Single replacements in a nanobody against the transposase RayT

The target is the REP element-mobilizing transposase RayT from Sporomusaceae.

Target sequence: MARQARQKSSSGIYHILLRGINRQIIFEDDEDKEKFLECVSFYKAGCHYEVYGYCLMDNHIHLVIKENGTDIGAIMKRIGVRYVAWYNRKYYRCGHLFQDRFQSEPVETDSYLLTVLRYIHQNPVRAGLIQSLSEGWSSSYSAYFEANSLVDSSYILKMFSSDDEDARRQFNRFMQVADDAVPNLVYKEPVLLRDEEARVLIQQLTNIRTPLELQTMKKPDRDEVLRKIKQIEGLSTRQIARLTGISQSVIARA

Starting nanobody, numbered sequentially along the chain: QVQLVESGGGLVQAGGSLRLSCAASGRTFDTLAMAWFRQAPGKEREFVAAVLAETVTEYADSVKGRFTISRDNAKNTVFLQMNSLKPEDTAVYYCAASYPVDDLPRLEEYDYWGQGTQVTVSS

Computed backbone of the complex, before any changes:
Amino acid sequence: MARQARQKSSSGIYHILLRGINRQIIFEDDEDKEKFLECVSFYKAGCHYEVYGYCLMDNHIHLVIKENGTDIGAIMKRIGVRYVAWYNRKYYRCGHLFQDRFQSEPVETDSYLLTVLRYIHQNPVRAGLIQSLSEGWSSSYSAYFEANSLVDSSYILKMFSSDDEDARRQFNRFMQVADDAVPNLVYKEPVLLRDEEARVLIQQLTNIRTPLELQTMKKPDRDEVLRKIKQIEGLSTRQIARLTGISQSVIARA
Amino acid sequence: QVQLVESGGGLVQAGGSLRLSCAASGRTFDTLAMAWFRQAPGKEREFVAAVLAETVTEYADSVKGRFTISRDNAKNTVFLQMNSLKPEDTAVYYCAASYPVDDLPRLEEYDYWGQGTQVTVSS
């Protein structure tokens, strides 16, 4: 499949997902996370980008960056190369750590920008790593409430109010809203797996060779297999139903 | 649960003005996206305006420059100031709300709806 050009953002703002090859761990400890943020900060002056948010999870990274002169691809390459060189030296590794193509989507409205920020700030809570937004440091949440040289918080806070104290209060309430409107990590058209690719991935993950095998399983075993299938990126509930012969409602409830 | 009650509709001559109000009850108002939609007889419900935050607003092209949406978080109320009204603005106007949405004009993203208020613009 030929490489497709990255969708340009007219606002210059991107939501970026960077993950390890084969979903591998990219942060073994807090020092690793601190180094990654240092890499982001290091290139900020020379590349002139603004940072509105981040979330550092063990095997992936969310960033919200506004480019300003330097292309987002070049920005991410510089950050990645610096971090990977340090990571490989620390852990006695060679070779690539990240997927060569980071995922990105343009952020073209202020409404979507706020939704993405809420999503990435809530991610550690959703994952059970912290109990409340204020407990963690590996996201940019706390940067909105204290002096911070990395996060360009004023751009966001002014959306809520011209008064700093009121802006932070409104921002905090917005960040605390329960996650009913979850953004897609990529707001490009869904990249659906072809049926042939999906069948191979399902078989590899579950060792199920035919739809009949799954259809004849007892409910507890079937539902456990369905939960595994639902974890495959690029598969919709409708596509799973078509490939397995199991109703969408059964799949949704599994 | 959020309940929405619209008011301020009525009959007005073309070129005139009206101000619609929508009172919201229930949960924290300042975290909601608030919107106005309208439905003319025989037509589908269409987006008019939305507000999420002080500077985060959106307007349908047909009303830009004539209509202004605003909110008063202390009173849990959203307003639609309608100026330079045209006969084609005649419709039932609905207040809508949801927790913040990523596509403010998209009707399907709104969970809570008022019962509507009639606006009639005579020529």

All structures here are computed, as is every judgement that a change strengthens, weakens or preserves binding.

The first step puts histidine in place of the binder's Leu104, in CDR3. The starting nanobody has no reliable pose, so leucine's partners are unknown. Does this variant represent an improvement in predicted binding? No, it is a regression, and the parent sequence stays. The variant has no reliable pose either, so contacts cannot explain the loss.

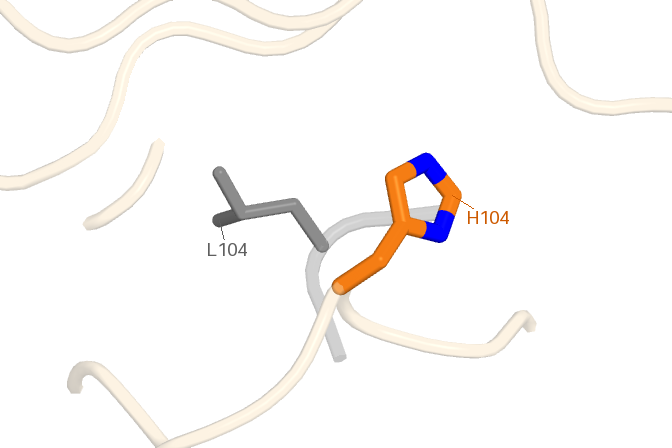
Histidine in place of Leu104, with the old binder laid onto the new pose, the old side chain gray and the new orange; target residues are blue in the close-ups, though none is near enough to draw here. Each close-up shows one of several predicted models, with close polar atoms joined by dashes; the description keeps to bonds found in a majority of the models.

Next comes tyrosine in place of Asp102, a CDR3 residue with no established contacts. Is the variant predicted to bind more tightly than the parent sequence? No, binding is essentially unchanged, and aspartate stays. Trading the charge for an aromatic ring leaves the binder's placement uncertain.

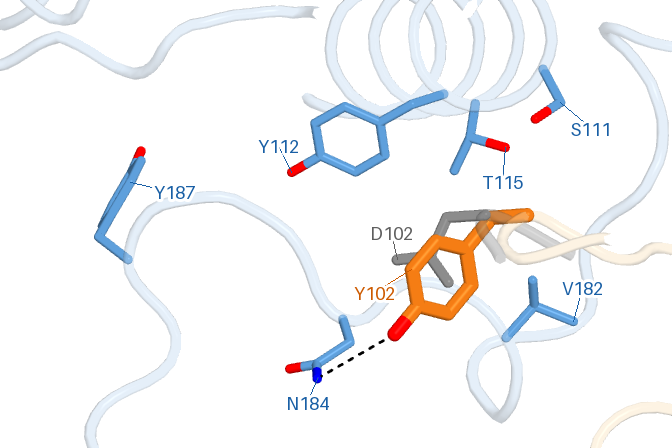
Tyrosine in place of Asp102, with target Ser111, Tyr112, Thr115, Val182, Asn184 and Tyr187.

Consider leucine in place of Pro100, another CDR3 residue whose partners are unknown. Is this favourable or unfavourable for modelled binding? Unfavourable, so proline stays. Leucine adds bulk and frees the backbone, but without a trustworthy pose neither effect can be blamed.

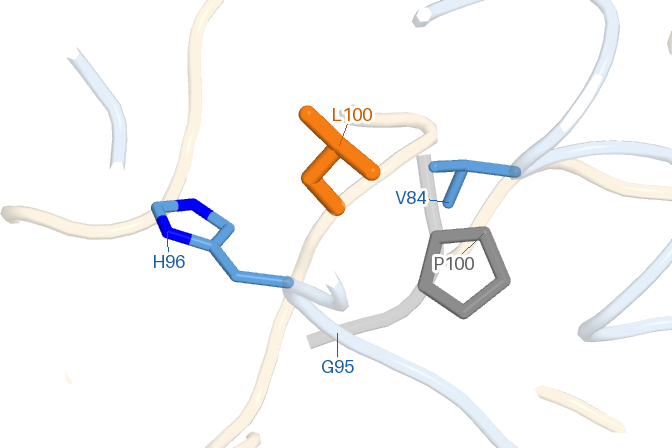
Leucine in place of Pro100, the old binder laid onto the new pose, with target Val84, Gly95 and His96.

With glutamate in place of Asp103, also in CDR3 and without known contacts, is the binder expected to hold the target more or less avidly? Less avidly, it seems, and the replacement is dropped. The same charge now reaches one carbon further, but no dependable pose shows why that matters.

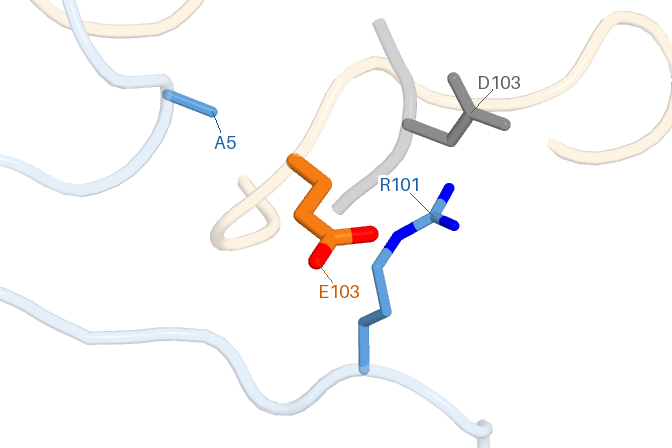
Glutamate in place of Asp103, the old binder laid onto the new pose, with target Ala5 and Arg101.

In CDR2, the next step puts phenylalanine in place of Leu52, which has no assignable partners. Does predicted binding improve? No, it regresses, and leucine stays. The ring is larger and stiffer than leucine, though the complex is too uncertain to show whether it crowds anything.

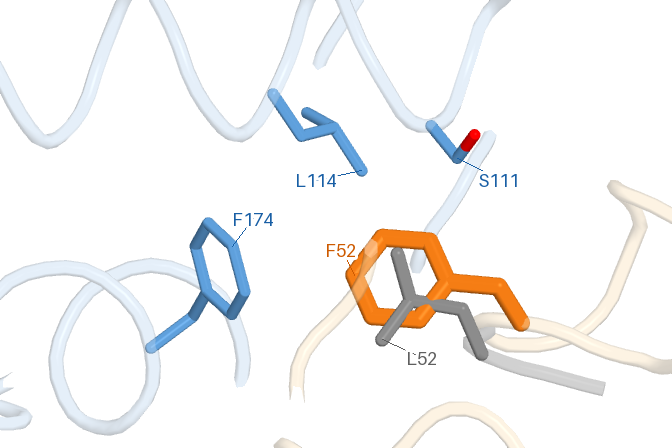
Phenylalanine in place of Leu52, with target Ser111, Leu114 and Phe174.

Take proline in place of Val56, a CDR2 residue likewise without defined contacts. Does the modelled variant bind more tightly than the parent sequence? No, binding is weaker, and valine stays. Proline restricts the backbone and removes its amide hydrogen, but no reliable pose ties the loss to either change.

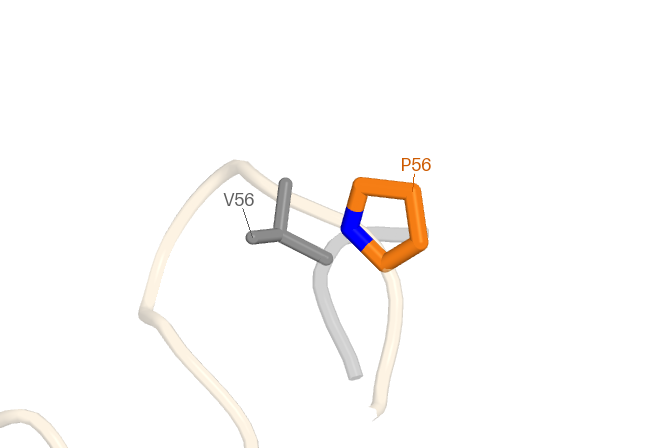
Proline in place of Val56, the old binder laid onto the new pose, with no target residue near enough to draw.

Threonine in place of the same Val56 keeps the branched shape and exchanges a methyl for a hydroxyl. Is that favourable or unfavourable in the prediction? Unfavourable, and valine stays again. The pose remains unresolved, but a loss with so little change of shape suggests that the position prefers a nonpolar group.

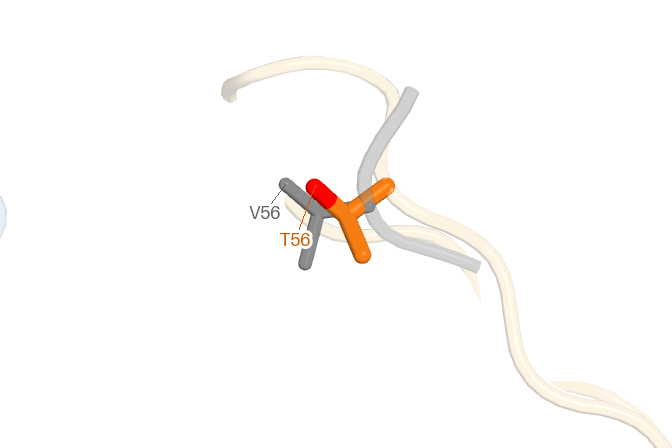
Threonine in place of Val56, the old binder laid onto the new pose, with no target residue close enough to show.

Isoleucine in place of Leu52, whose partners are still unknown, moves the branch nearer the backbone. Is the target predicted to be bound more or less avidly? Less avidly, it seems, so leucine remains. There are no dependable contacts to compare. Since phenylalanine also lost, shape may matter here beyond simple hydrophobicity.

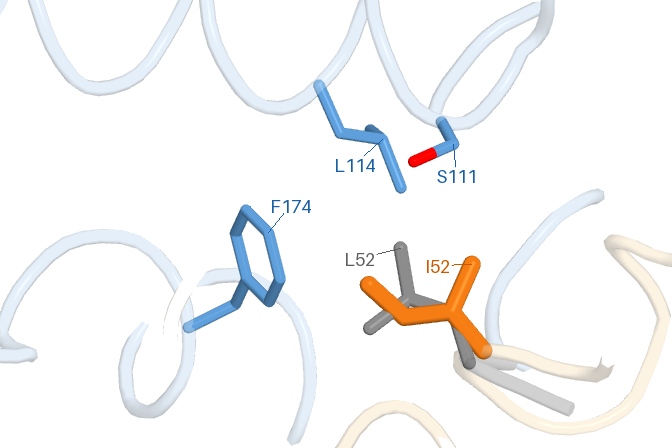
Isoleucine in place of Leu52, with target Ser111, Leu114 and Phe174.

Back in CDR3, the step is threonine in place of Tyr99, which has no established contacts. Does this represent an improvement in computed binding? Yes, and the variant becomes the parent sequence. The binder now has a credible pose, in which Thr99 just grazes the target's Asp179. So light a contact hardly explains the gain; removing the large ring may instead let the loop settle against the target.

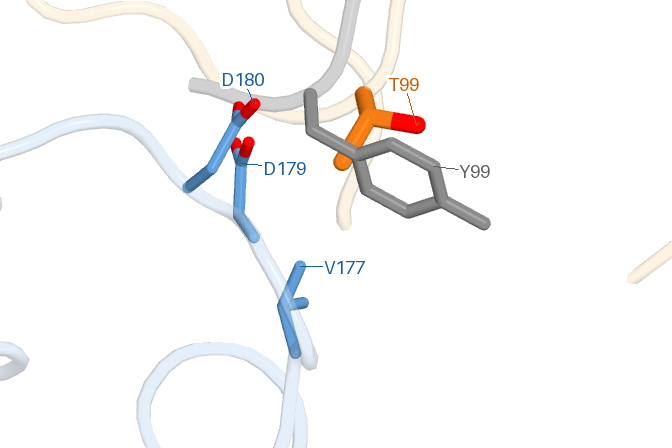
Threonine in place of Tyr99, with target Val177, Asp179 and Asp180.

Now take proline in place of that Thr99, with its faint contact to the target's Asp179. Is the variant expected to bind more tightly than the parent sequence? No, binding is far weaker, and threonine stays. The credible pose disappears. Proline is small too, so the position probably also needs a backbone shape or hydrogen bonding that proline cannot supply.

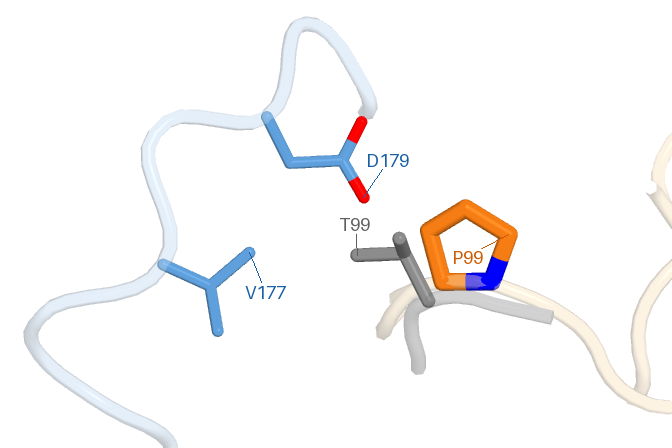
Proline in place of Thr99, the variant laid onto the earlier design's pose, with target Val177 and Asp179.

The next step puts arginine in place of Asp102, which in the parent sequence rests against the target's Tyr112 and hydrogen-bonds through its backbone to Ser111. Is this favourable or unfavourable for predicted binding? Favourable, and it is carried forward. Arg102 keeps both contacts, adds packing against the target's Thr115, and forms hydrogen bonds to Asn184 and the backbone of Val182. The binder's Pro100 also shifts its packing from the target's Phe174 to Ala181.

Arginine's length and multiple hydrogen-bond donors probably let it reach partners that aspartate cannot. Positive charge may also suit a region containing the target's Asp110, Asp179 and Asp180, although no salt bridge to them appears. Tyrosine's neutral result, obtained before Thr99 was present, hints that size or loss of the negative charge is not enough.

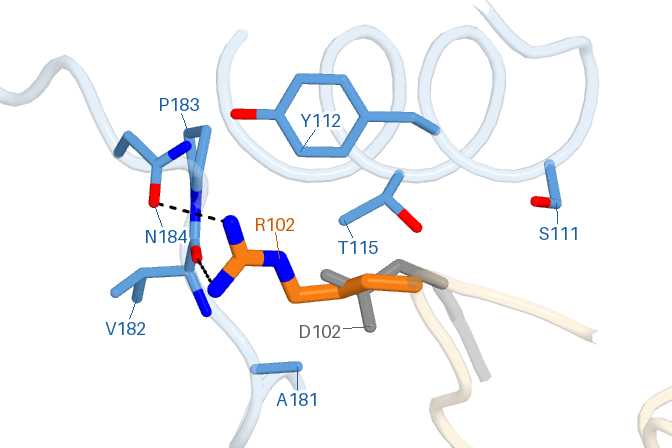
Arginine in place of Asp102, with target Ser111, Tyr112, Thr115, Ala181, Val182, Pro183 and Asn184.

Consider tryptophan in place of Thr99, which now lightly brushes the target's Arg118 and Val177. Does the modelled binder hold on more or less avidly? Less avidly, it seems, and threonine stays. Trp99 packs against the target's Phe174 and Val177, but the binder's Arg102 loses its backbone hydrogen bond to Ser111. A large ring here, like the original tyrosine, probably keeps the rest of the loop from seating well, so extra local packing need not help.

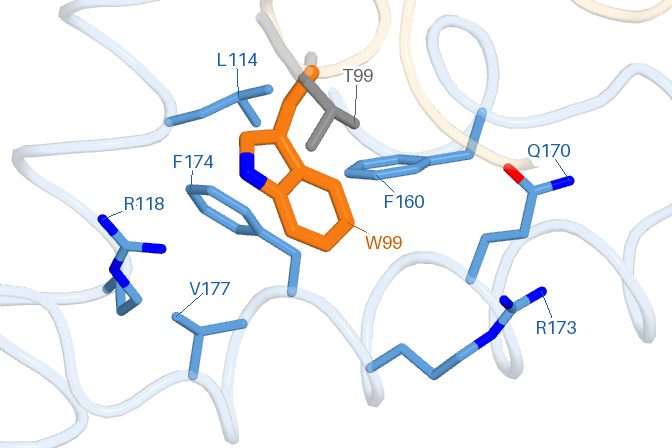
Tryptophan in place of Thr99, the old binder laid onto the new pose, with target Leu114, Arg118, Phe160, Gln170, Arg173, Phe174 and Val177.

Then comes alanine in place of Pro100, which lies against the target's Ala181. Does predicted binding improve? Yes, and this variant becomes the parent sequence. Ala100 keeps that contact, while the binder's Leu52 gains packing against the target's Leu114. A smaller, less constrained residue may allow a closer fit that extends to CDR2. Leucine also freed the backbone yet lost in the starting sequence, which suggests that small size matters.

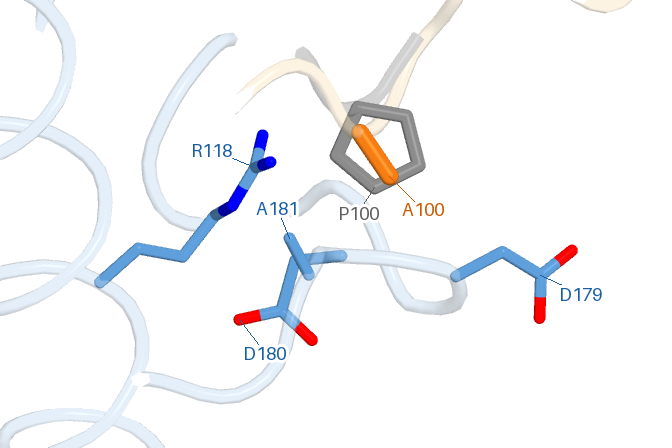
Alanine in place of Pro100, with target Arg118, Asp179, Asp180 and Ala181.

This step puts methionine in place of Val56, which now sits against the target's Asp110, Ser111 and Met159. Is the variant predicted to bind more tightly than the parent sequence? No, binding is far weaker, and valine stays. No reliable pose survives, so the cause is uncertain. With proline and threonine also losing, the site seems to need a compact, nonpolar side chain on an ordinary backbone.

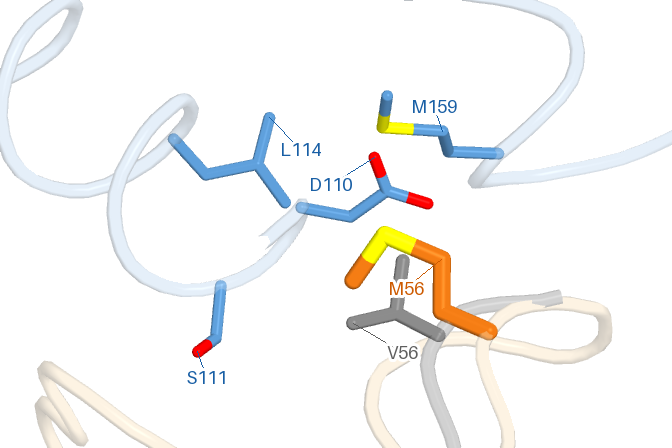
Methionine in place of Val56, with target Asp110, Ser111, Leu114 and Met159.

The best design overall carries threonine in place of Tyr99, alanine in place of Pro100 and arginine in place of Asp102. It is predicted to bind far better than the starting nanobody, with moderate confidence in the modelled interface.

Final sequence: QVQLVESGGGLVQAGGSLRLSCAASGRTFDTLAMAWFRQAPGKEREFVAAVLAETVTEYADSVKGRFTISRDNAKNTVFLQMNSLKPEDTAVYYCAASTAVRDLPRLEEYDYWGQGTQVTVSS

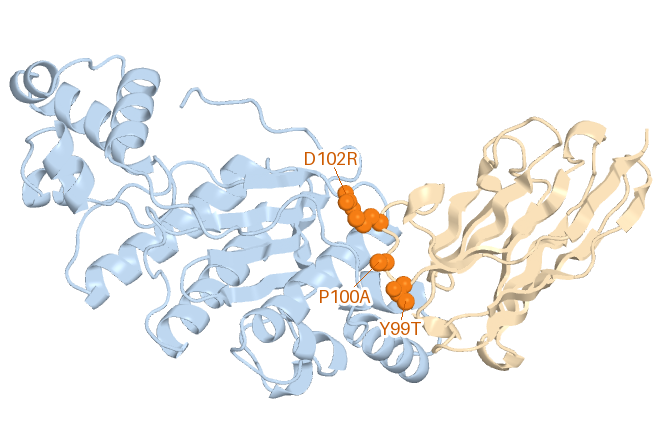
The whole final complex, with the target pale blue, the binder pale orange and the side chains that differ from the start as orange spheres.

In CDR3, the predictions favour two small residues and one long hydrogen-bond donor. The binder's Thr99 packs against the target's Val177 and hydrogen-bonds through its backbone to Arg118, while Ala100 meets Ala181. Arg102 lies along the target's Tyr112 and Ala181, with a hydrogen bond to Asn184 and another from its backbone to Ser111. The binder's Leu104 also rests on that serine.

In CDR2, they favour the original aliphatic residues: Leu52 against the target's Ser111, Leu114 and Phe174, and Val56 against Asp110, Ser111 and Met159. The binder's Ala53 and Glu54 touch the target's Phe160, and Glu54 and Thr55 form backbone-to-backbone hydrogen bonds with Met159. In CDR1, Asp30 makes a salt bridge with the target's Arg173, and Thr31 packs against Arg173 and Val177. None of these last five binder positions was varied.

The predictions argue against large rings at binder position 99, proline at 99 or 100, and a longer, polar or backbone-restricting residue at 56. They also disfavour phenylalanine or isoleucine at 52, leucine at 100, glutamate at 103 and histidine at 104, though these were tried only before the binder had a reliable pose.